Client: How can a small protein grip a surface where exposed aromatic rings and proline lie among charged side chains? My target is the PIK helical domain of mouse phosphatidylinositol 3-kinase C2 domain-containing subunit gamma.

Target: RTDHEEPPRECLKHIAKLSQKKSPLLLSEEKRRYLWFYRLYCNNENSSLPLVLGSAPGWDEETVSEMHAILRRWTFSHPWEALGLLTSRFPDQDIREVAVQQLDTLLTDELLDCLPQLVQAVKFEWNLESPLVELLPRRPLQSIRVAHCLYWLLRDAQGEAYFKSWYQELLAALQFC

Starting minibinder: MKFITASQLREILRKYLPESTADKIMKEFIERFGIPEDDGQSMQAKPFVQQLILLVRKYYSGENLEKVIEALKKLKE

Consultant: It has to cover greasy patches without stranding charges away from water. Every structure and change in binding here is computed, and none is confirmed by measurement.

Client: Take the binder's R to D at position 32, F to E at 33, P to F at 47 and Q to L at 50.

Consultant: Binder R32 grazes target S88 and R89. F33 packs against both and P91, and hydrogen-bonds through its backbone to target W59. P47 meets target P91, and Q50 target W126. The mutant is predicted to be very harmful, with no reliable pose. Replacing a packed ring with a charge may contribute.

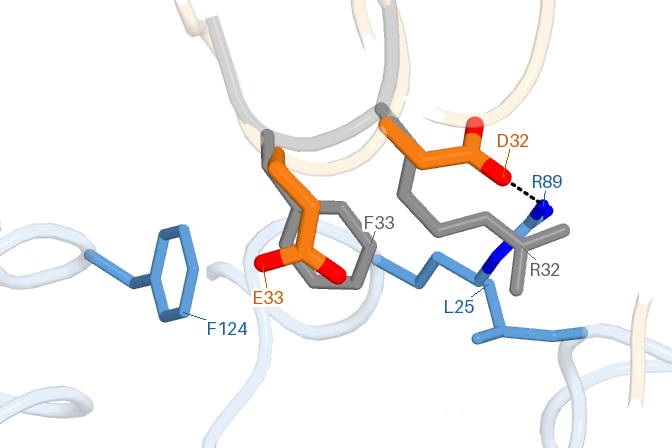
R to D at 32 and F to E at 33 near target L25, R89 and F124, old binder overlaid on the new pose (old side chains gray, new orange, target blue). Throughout, dashed lines are the polar contacts of just the one model drawn; the text goes by what most predictions agree on, which may be fewer bonds.

Client: What about F to L at 3, F to M at 48, Y to H at 59 and E to Q at 77?

Consultant: F3 rests on target D60 and E61, and F48 on target W59 and P91; the others lack steady contacts. The prediction is strongly harmful, leaving the placement uncertain. Perhaps flexible methionine cannot replace a flat ring.

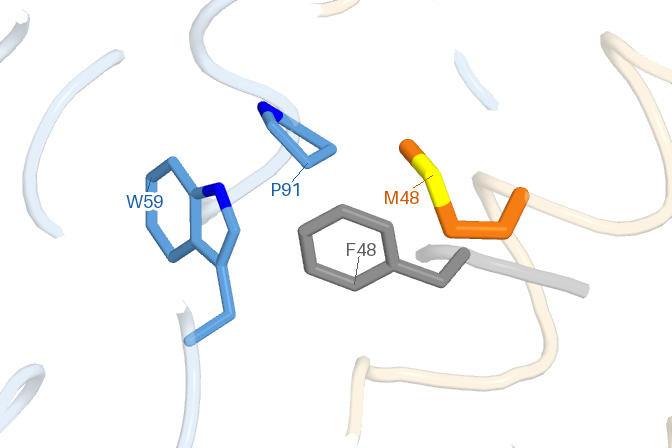
F to M at 48, with target W59 and P91.

Client: And G to E at 34, F to A at 48 and Q to V at 50?

Consultant: G34 skims target P57, G58 and R89, while F48 and Q50 cover target W59, P91 and W126. This is also predicted to be very harmful. No pose is trustworthy, but alanine plausibly leaves a cavity.

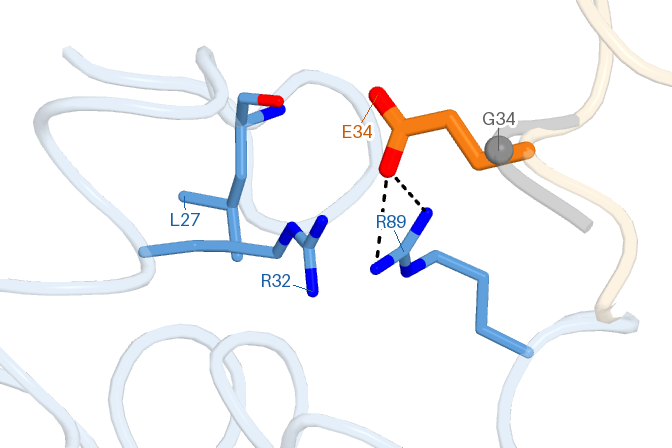
G to E at 34, overlaid near target L27, R32 and R89.

Client: S to H at 42, K to S at 46, F to M at 48 and R to N at 57?

Consultant: S42 pairs backbones with target D60, K46 is free, F48 covers target W59 and P91, and R57 packs against and hydrogen-bonds to target Y162. Together they are predicted to be severely harmful, without a dependable pose. Losing F48 is a recurring suspect.

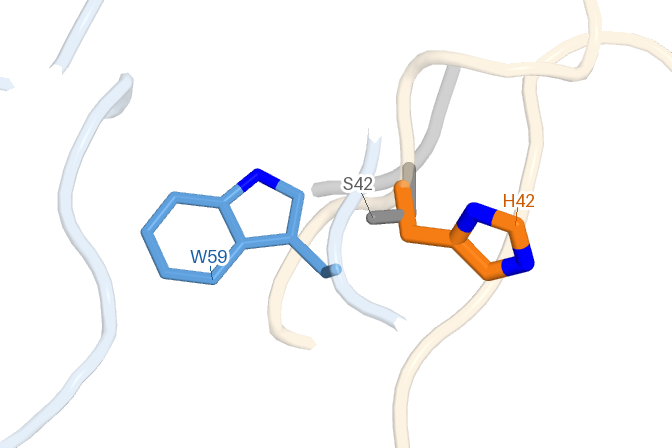
S to H at 42, overlaid near target W59.

Client: R to H at 32, Q to Y at 41, S to N at 42 and P to R at 47?

Consultant: Binder R32 brushes target S88 and R89, Q41 and S42 meet target D60, and P47 touches target P91. The set is predicted to be harmless but no better, so the starting design stays. In a shifted pose, H32 hydrogen-bonds to target S88, Y41 to the target backbone, and R47 forms salt bridges with target E61 and D92. Lost backbone bonds at binder 33 and 42 may offset those gains.

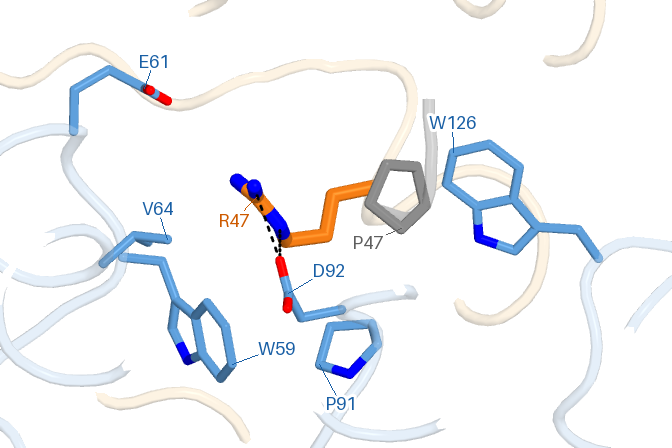
P to R at 47, with target W59, E61, P91 and D92.

Client: E to W at 31, G to Y at 34, Q to N at 44 and R to Y at 57?

Consultant: E31 is free and G34 nearly so. Q44 touches target V64 and hydrogen-bonds to D92, and R57 holds target Y162. A large harmful effect is predicted, with the pose too uncertain to explain it.

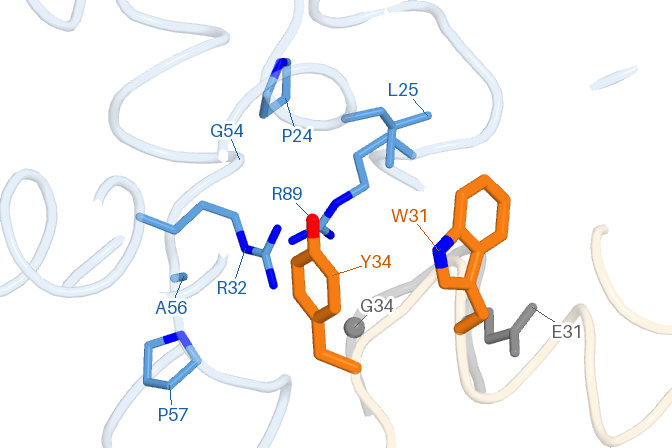
G to Y at 34 and E to W at 31, near target L25, R32 and R89.

Client: Q to E at 41, S to T at 42 and R to F at 57?

Consultant: Q41 and S42 adjoin target D60, and R57 bonds to target Y162. This mutant is predicted to be very harmful and has no convincing pose. Phenylalanine's inability to hydrogen-bond might matter.

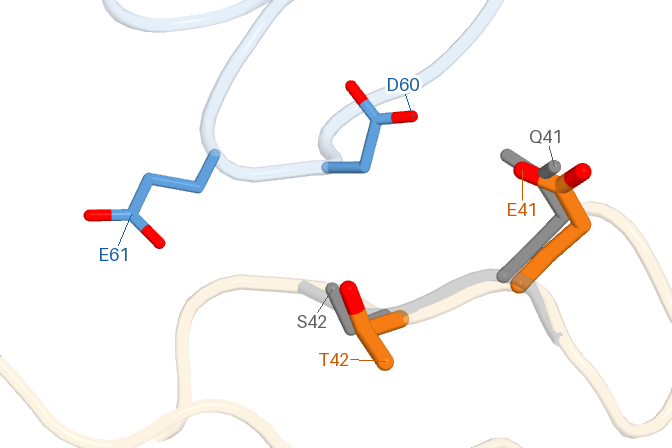
S to T at 42 and Q to E at 41, with target D60 and E61.

Client: G to Q at 34, S to T at 42, Q to R at 50 and R to F at 57?

Consultant: The originals lie by target R89, D60, W126 and Y162, respectively. Again the prediction is strongly harmful, with no credible contacts to interpret.

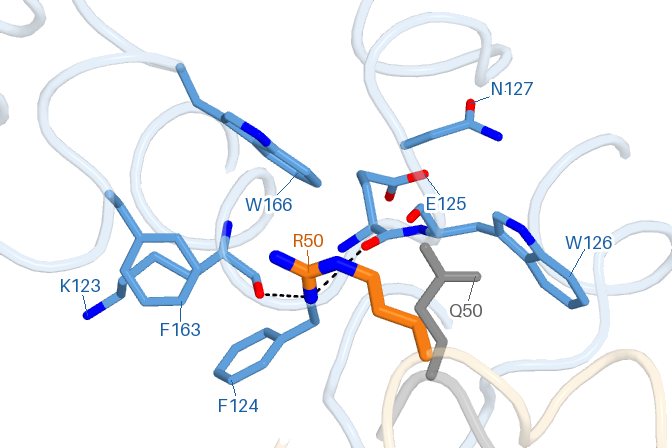
Q to R at 50, near target E125, W126 and W166.

Client: G to Q at 34, S to T at 42 and R to K at 57?

Consultant: These start beside target R89, D60 and Y162. The mutant is predicted to be slightly helpful and becomes the best design so far. Q34 hydrogen-bonds to target R89, T42 keeps the backbone pairing, and K57 only grazes target Y162. So arginine's hydrogen bond seems dispensable, and the previous mutant's trouble probably lies at 50 or 57.

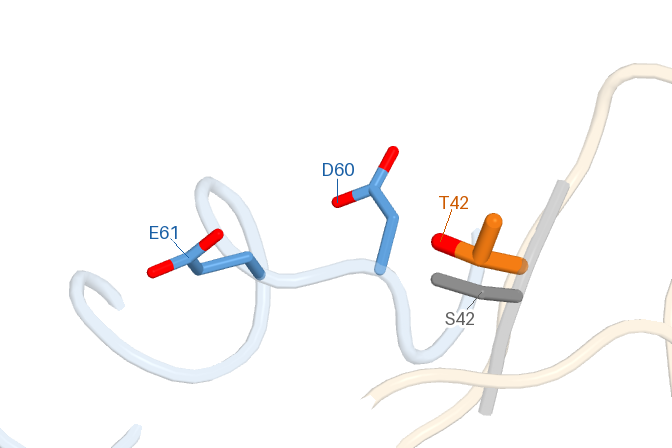
S to T at 42, with target D60 and E61.

Client: From there, F to W at 3, R to Q at 32, Q to P at 44 and K to Q at 46?

Consultant: F3 lies on target D60 and E61, and binder R32 on target S88. Q44 pairs backbones with target W59 and touches V64; K46 grazes target Q93. Predicted to be harmless but without benefit, these are not kept. W3 reaches target V64 and Q32 bonds to target S88, perhaps balancing hydrogen bonds lost at binder 34, 44 and 50.

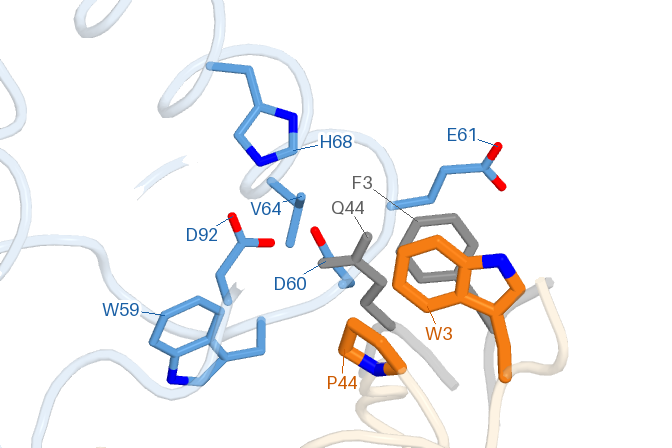
F to W at 3 and Q to P at 44, with target W59, D60, E61 and V64.

Client: M to T at 43, F to M at 48, L to V at 54 and K to Y at 57?

Consultant: M43 skims target W59, which F48 covers along with P91. L54 meets target Y162 and W166, and K57 brushes Y162. The combination is predicted to be very harmful, with no secure pose. Weaker hydrophobic packing is one possible cause.

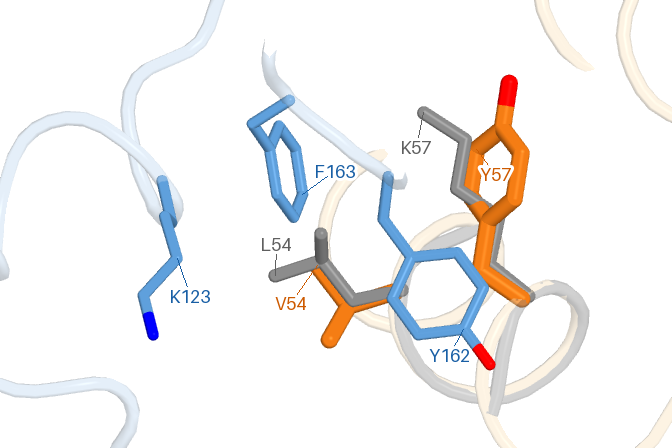
L to V at 54 and K to Y at 57, overlaid near target K123, Y162 and F163.

Client: T to K at 5, I to L at 30, Q to I at 34 and Q to P at 44?

Consultant: T5 and I30 lack steady contacts; Q34 bonds to target R89, and Q44 to target W59. This is predicted to be helpful and is carried forward. I34 packs against target R32 and R89, P44 against target W59 and V64, and binder I35 joins in at W59. Nonpolar contact with the ring and the arginines' carbon stems may outweigh the lost hydrogen bonds.

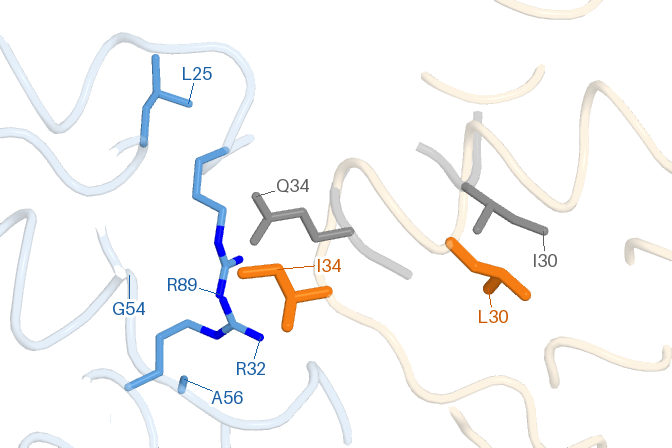
Q to I at 34 and I to L at 30, near target R32, A56 and R89.

Client: S to G at 7, E to D at 31, E to N at 37 and Q to E at 41?

Consultant: None steadily touches the target now. The mutations are predicted to be slightly helpful and are kept. The contacts don't explain why: E41 actually approaches a like charge, target D60.

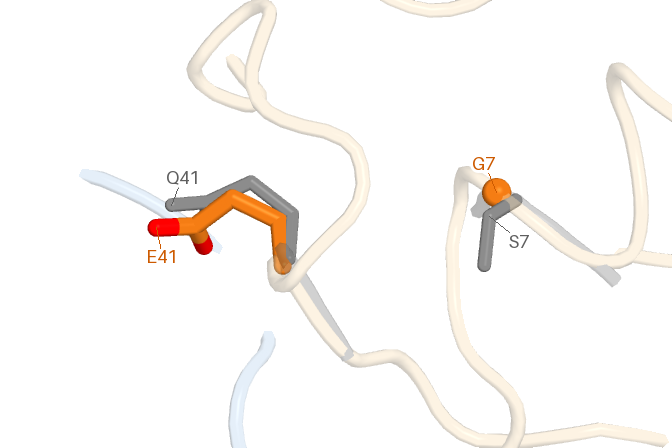
Q to E at 41 and S to G at 7, with no target residue near enough to draw.

Client: M to P at 1, I to L at 34, Q to R at 50 and L to K at 65?

Consultant: M1 grazes target H68 and D94, I34 lies on target R32 and R89, Q50 on target W126, and L65 is free. The change is predicted to be harmless, about level, and is not adopted. L34 packs similarly, while R50 bonds to target E125's backbone and meets W126 and W166. Tolerance of R50 here suggests that F57 caused the earlier trouble.

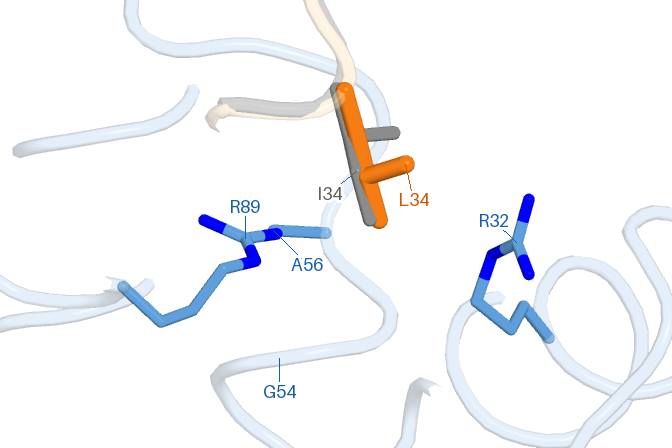
I to L at 34, with target R32, G54, A56 and R89.

Client: Which design is best overall?

Consultant: The one carrying K5, G7, L30, D31, I34, N37, E41, T42, P44 and K57. It is predicted to be far better than the start, with moderate confidence in its interface.

Final design: MKFIKAGQLREILRKYLPESTADKIMKEFLDRFIIPNDDGETMPAKPFVQQLILLVKKYYSGENLEKVIEALKKLKE

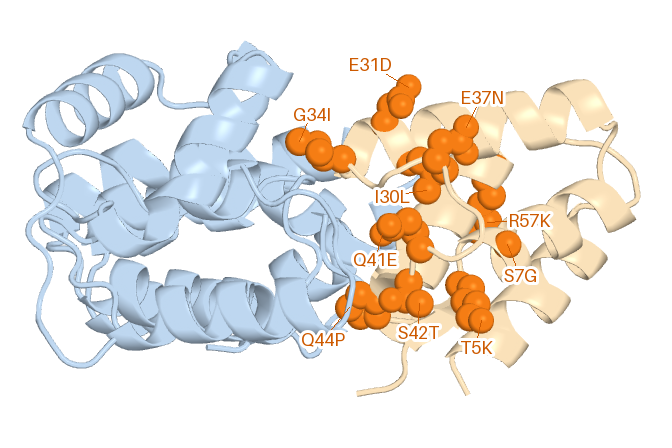
The final complex, target pale blue and binder pale orange, with mutated side chains as orange spheres.

Client: What does this target want?

Consultant: The predictions favor a nonpolar cover over target W59, R89 and P91: phenylalanines at binder 33 and 48, an aliphatic residue at 34, and prolines at 44 and 47. Around it, they favor an aromatic at 3, serine or threonine at 42 pairing backbones with target D60, a long polar side chain at 50 against target W126, and L54 with lysine or arginine at 57 beside target Y162.

They disfavor replacing F48, charging 33 or putting an aromatic at 57, and extra salt bridges need not help. Since the mutations always come in groups, each preference remains an inference.